The target is a bacterial KaiB domain-containing protein.

Target sequence: MTPNATIELRLYKAGNAPNSVRAVANALALCNEHGQTQQCELEIIDVLEYPWRALQDGVLVTPTLLRIRPKPTVRVIGDLSERNTVLVALDMA

Starting minibinder sequence: SKYEFLLLDLNSKQSEEEREYLVEVAKKARELAEKVEKEKQIKEMNDILKKTYKKLNKLIDADEIDEEEIKKTGDKMIKELEKVVNQ

Predicted complex (target, then binder):
């Protein structure tokens, strides 16, 4: 069994846009479902309130999910509705 | 950029070139934003960024992606940010 490693996720959203609402729900579900095997930390950032944080992470398009840790950084654009594909991209499957 | 990362767009039909364009535009916008010190300029840049984020969010959520409009939007943001820096 691999030692528990923290997965650090950061979700950028734009207010209550429909795709942002879907992305938030999907990101929370991903973290909750996989927190038993890997600790999952999720930070949700509204770019309409914190545009500078989005720029620091190179994000213009929302919703965008970043895996900050482990490196390398992974960027997943979209509302995260394709759950299995997202899990594979984040190396959480 | 310091970031090494995998670019994925799971819900969009964006080309890889468009995704890379947007990353480079974000980098340029960050470089411009770092040049300003005055509170008035910072507020102007935040307004420009918020407007841009709203428009890009709508464009990327469309059934068909209008890549020309995405490029126009990113280019317009850069021109507006440059104008603020040069005040």

All structures and binding effects here are computed predictions, and none has been measured.

Trial 1 makes the mutation D61N in the starting design, and predicted binding weakens sharply. D61, on the binder's second helix, lies against target N19 and forms a salt bridge with target R22. Asparagine is nearly the same size but uncharged. It hydrogen-bonds to N19, while the salt bridge disappears and the binder shifts, suggesting that the charge helps hold it in place.

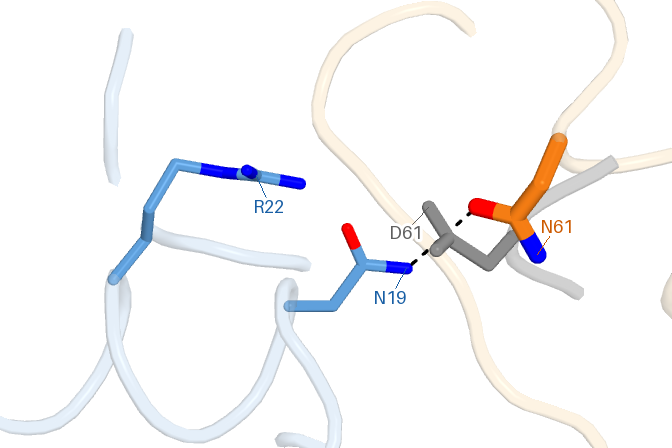
D61N beside target N19 and R22, with the old side chain in gray, the new one in orange and target residues in blue. Only one of the repeated predictions is pictured each time, with dashes for its possible hydrogen bonds; a bond that most other predictions lack is treated as absent in the text.

For the D61Q variant in trial 2, the modelled interface binds far worse. Glutamine still rests on target N19 but makes no salt bridge, and binder N57 loses its own hydrogen bond to N19. A longer neutral amide seems no substitute for a carboxylate facing arginine.

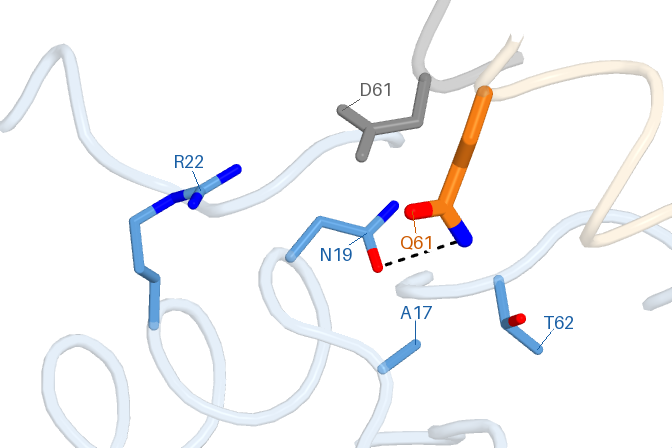
D61Q with target A17, N19, R22 and T62.

Trial 3 tests N57Q, and the verdict is a large predicted loss. From the second helix, binder N57 touches target A14 and hydrogen-bonds to target N19 and T62, including the T62 backbone. Q57 only grazes N19, and the binder docks differently. The extra methylene probably carries the amide past the spot where these partners can meet it.

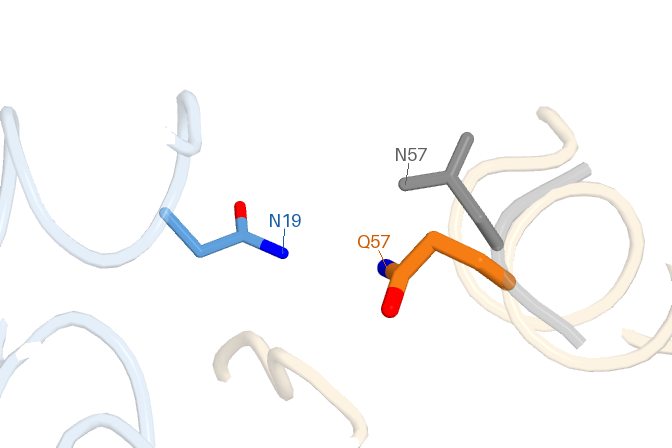
N57Q near target N19, with the old binder overlaid on the new pose.

In trial 4, E4S, when placed in the running best, leaves predicted binding about where it was. Both side chains only brush target T73 from the binder's N-terminal loop, so there appears to be little to lose or gain. The mutation is not kept.

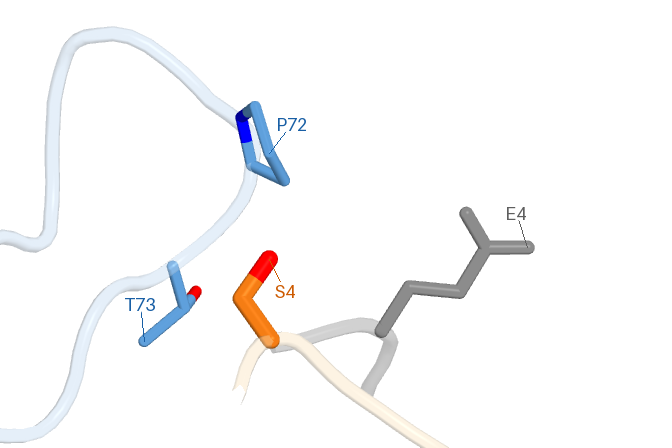
E4S near target P72 and T73, with the old binder overlaid on the new pose.

The Y53W mutant of trial 5 is expected to bind far less avidly than the running best. Y53, on the binder's second helix, nestles among target V47, P51, A54 and L60 and hydrogen-bonds to the target backbone at P51 and V59. With tryptophan, the binder cannot be placed reliably, so its contacts are unknown. Plausibly the site needs both tyrosine's smaller ring and its hydroxyl.

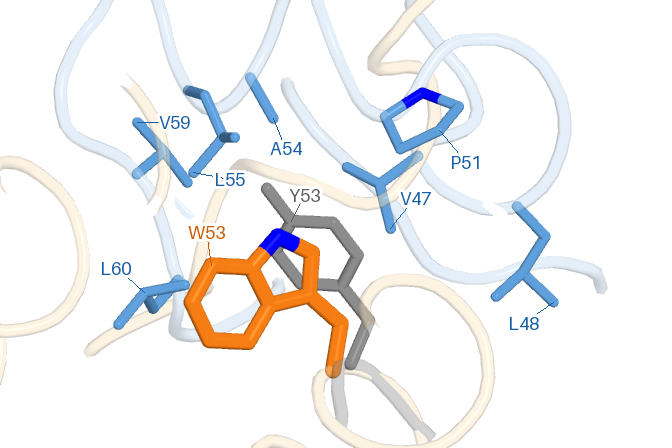
Y53W overlaid on the earlier pose, among target residues including V47, P51, A54, V59 and L60.

With L49W in trial 6, computed binding weakens greatly. Binder L49, a helical turn from Y53, makes nonpolar contact with target P51 and L55. W49 finds no lasting partner, and the binder takes a different pose. Both residues are hydrophobic, so the likely problem is the bulk of the rigid indole.

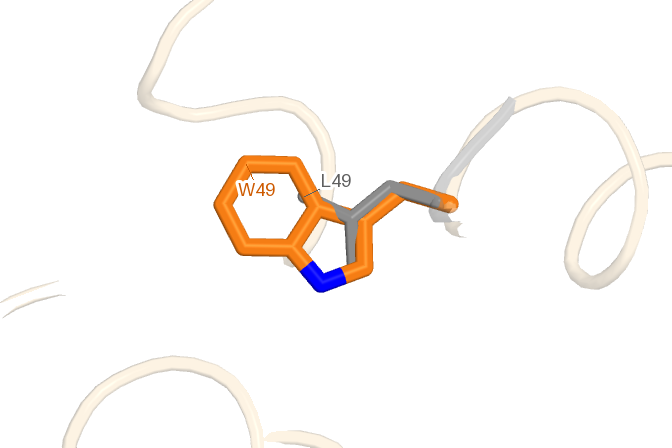
L49W with the old binder overlaid on the new pose and no target residue near enough to draw.

For the D61H variant in trial 7, the interface is predicted to bind much worse. Histidine hydrogen-bonds to target N19 and the backbone of target T62, but the salt bridge to target R22 is gone, as is the bond from binder N57 to N19. Like the amides, a mostly neutral histidine apparently cannot repay the lost charge with hydrogen bonds.

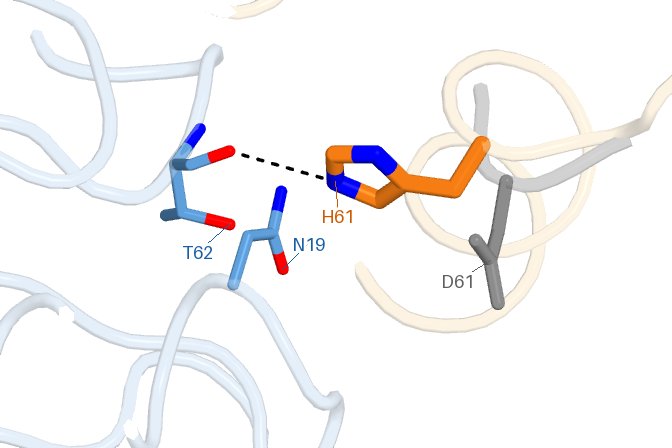
D61H with target N19 and T62, the old binder overlaid on the new pose.

Trial 8 tests L6F, and the computed verdict is a heavy loss. In the binder's N-terminal loop, L6 pairs its backbone with that of target T73 and R75. F6 holds no stable contact, and the binder shifts, separating its I60 from target V61 and breaking the hydrogen bond from its Y53 to target P51. The ring may favor a loop arrangement that disturbs the helical contacts.

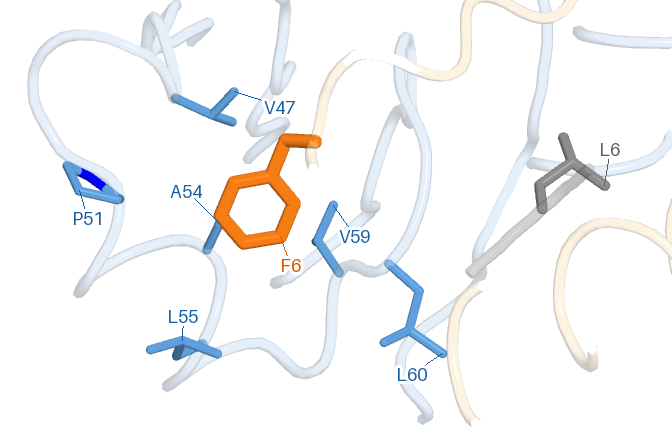
L6F with target residues including V47, P51, L55 and L60, the old binder overlaid on the new pose.

L6D, placed in the running best in trial 9, leaves modelled binding essentially unchanged and is not kept. D6 also gives up the backbone pairing, retaining only a faint touch on target T73. Losing those hydrogen bonds is therefore unlikely to explain the phenylalanine result by itself.

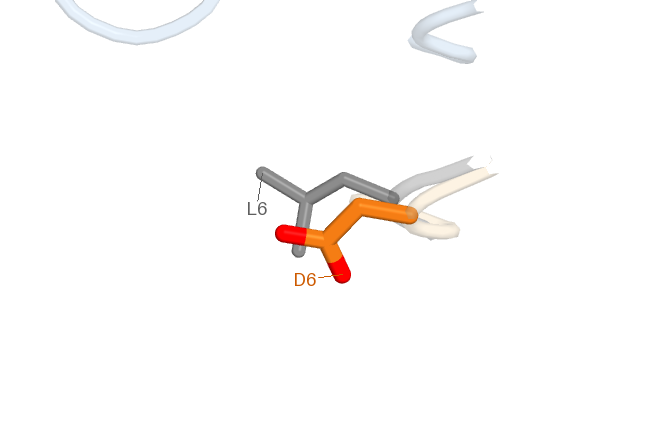
L6D, with no target residue near enough to draw.

The F5L mutant of trial 10 is predicted to bind more avidly than the running best. Binder F5 lies against target T73, whereas L5 settles against target E82 and T85. Elsewhere, binder L56 gains contact with target V61, while some contacts lapse, including the hydrogen bond from binder R30 to the backbone of target Q56. The smaller side chain may let the loop find a more comfortable seat. F5L is carried forward in the new running best.

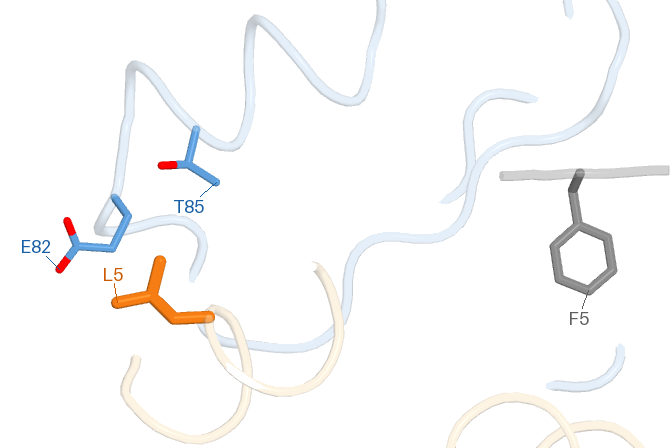
F5L with target E82 and T85, the old binder overlaid on the new pose.

With L7F added in trial 11, predicted binding weakens. This binder loop residue exchanges contact with target I77 for contact with target R75. Leucine against isoleucine is a good aliphatic match, and a ring against arginine may be worth less here, even though binder Y53 regains its hydrogen bond to target P51.

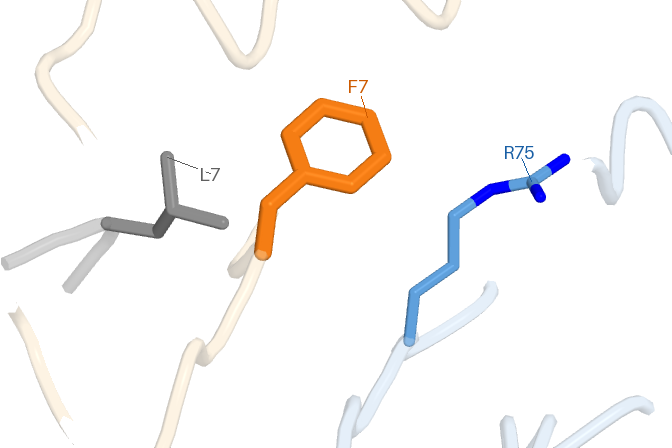
L7F beside target R75, with the old binder overlaid on the new pose.

For the S1L variant in trial 12, the computed interface binds far worse. The binder's first residue skims target D79, S81 and E82 as serine and has no consistent partner as leucine. A small polar residue may better suit that acidic patch, but such faint contacts do not explain so large a loss.

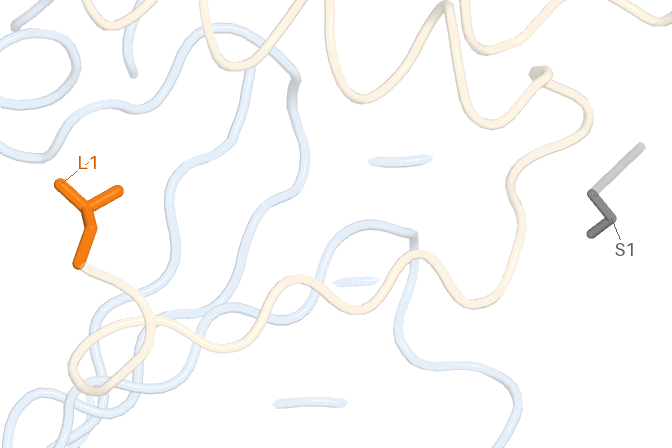
S1L with the old binder overlaid on the new pose and no target residue within drawing range.

Trial 13 tests D61N again, now alongside F5L, and the verdict is a large predicted loss. Once more the salt bridge with target R22 gives way to a hydrogen bond with target N19, and the binder moves. The apparent need for the charge survives the change in the loop.

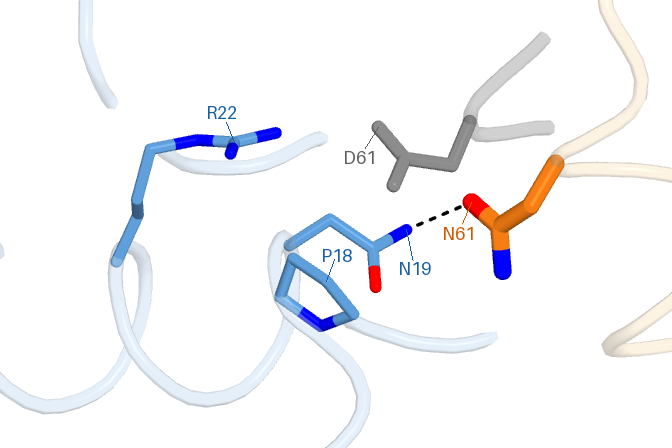
D61N with target P18, N19 and R22.

In trial 14, M77R, when placed in the running best, shifts predicted binding very unfavorably. M77 reaches from the binder's third helix to target L60. Arginine keeps no regular contact with the target, and the pose shifts. Its charged tip is probably unwelcome among the nonpolar side chains gathered around L60.

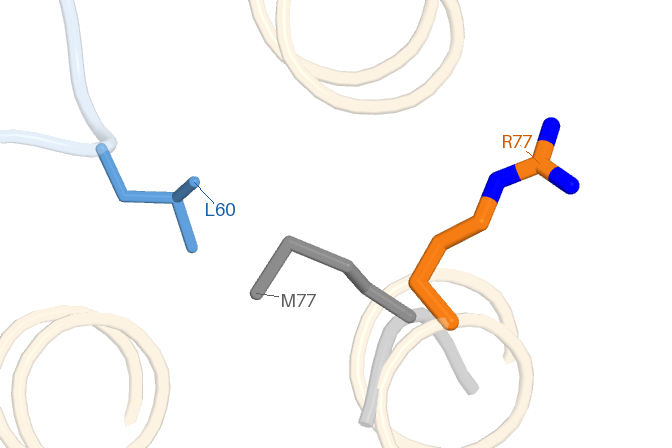
M77R beside target L60.

The A29I mutant of trial 15 is expected to bind much less avidly than the running best. A29, on the binder's first helix, touches target L55. The isoleucine variant yields no trustworthy pose, so any explanation is tentative. Isoleucine branches right beside the backbone, which could crowd a closely fitted helix.

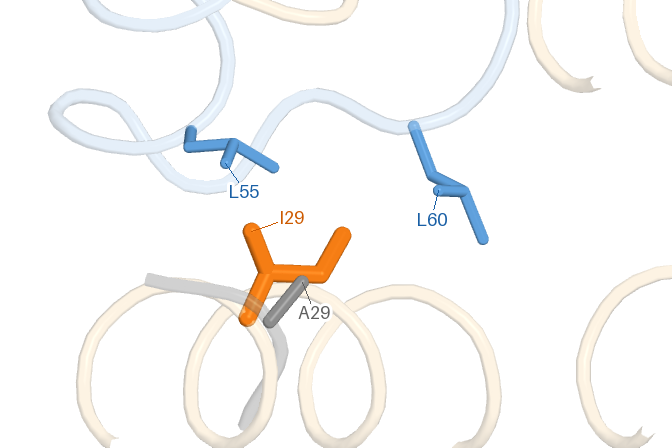
A29I overlaid on the earlier pose, with target L55 and L60.

With L56F in trial 16, modelled binding weakens. On the second helix, binder L56 spans target L60 and V61, whereas F56 reaches only L60. Other contacts are gained and lost, but locally a flat ring seems to fit this pair of aliphatic residues less well than leucine's forked tip.

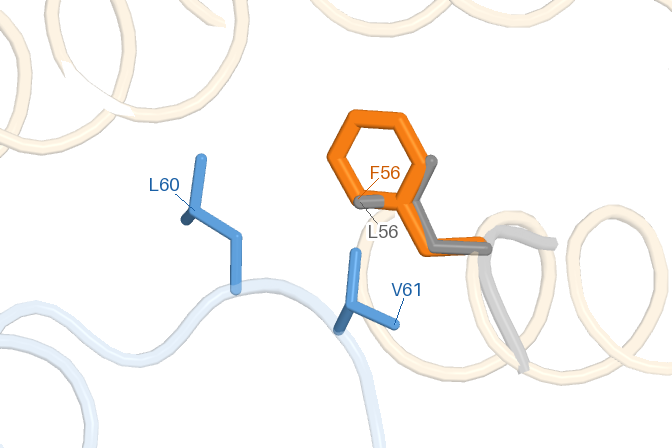
L56F with target L60 and V61.

For the A29M variant in trial 17, the interface is predicted to bind better. Methionine keeps alanine's contact with target L55 and extends across target G58, V59 and L60. The binder shifts: its R30 leaves target L55 and Q56 for D57, coming near the like-charged target R75, and its A33 leaves target W52 and meets L55. Methionine and isoleucine are similar in volume, so their opposite outcomes point to shape, with a flexible, unbranched chain able to follow the surface. A29M joins F5L in the running best.

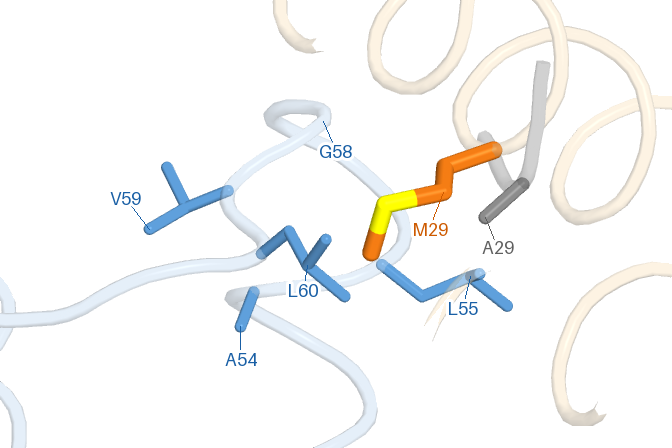
A29M with target A54, L55, G58, V59 and L60, the old binder overlaid on the new pose.

Trial 18 tests Y3H, and the predicted verdict is neutral. In the binder's loop, Y3 grazes target V74, and H3 is just as loosely associated with target P72 and T73. Neither ring seems to contribute much, and Y3 stays.

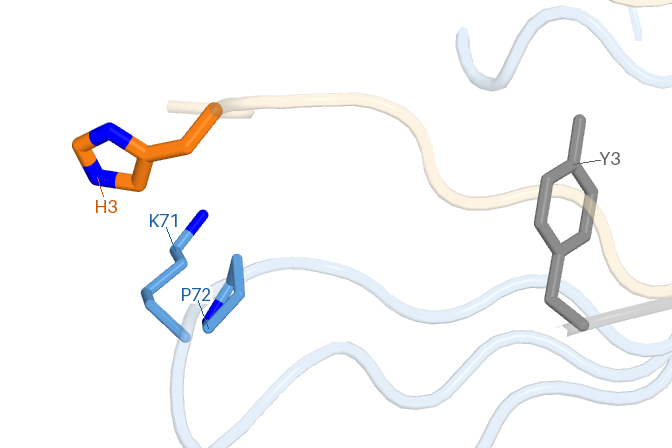
Y3H near target K71 and P72, with the old binder overlaid on the new pose.

The best design overall is F5L/A29M, which has a confidently modelled interface and is predicted to bind far better than the start.

Final sequence: SKYELLLLDLNSKQSEEEREYLVEVAKKMRELAEKVEKEKQIKEMNDILKKTYKKLNKLIDADEIDEEEIKKTGDKMIKELEKVVNQ

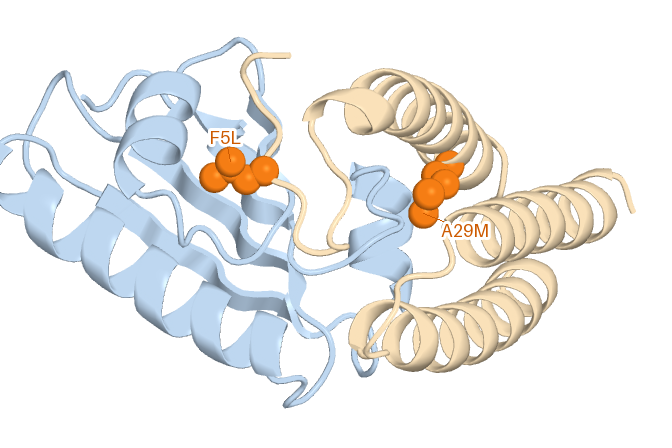
The final complex, with the target in pale blue, the binder in pale orange and the F5L/A29M side chains as orange spheres.

The predictions favor a binder whose helices closely cover the target's largely nonpolar stretch from P51 to V61. Target L60 is the hub, surrounded by binder L22, V25, M29, Y53, L56 and M77, while binder I42, M45, N46 and L49 cover target W52. Among the residues compared, the preferences are tyrosine at binder position 53 for packing and backbone hydrogen bonding, leucine at 49 and 56, and a flexible, nonpolar methionine at 29 and 77.

At the polar edge, the predictions favor a short amide at binder position 57 and a negative charge at 61. Both preferences were tested before A29M, however, and the final model no longer shows the N57 hydrogen bonds or the D61 salt bridge. In the binder's N-terminal loop, serine is preferred to leucine at 1 and leucine to phenylalanine at 5 and 7, while positions 3 and 4 tolerate the changes tried and 6 accepts aspartate. The predictions argue against larger aromatic side chains at binder positions 6, 7, 49, 53 and 56, branching beside the backbone at 29, a longer amide at 57, arginine at 77, and removing the charge at 61.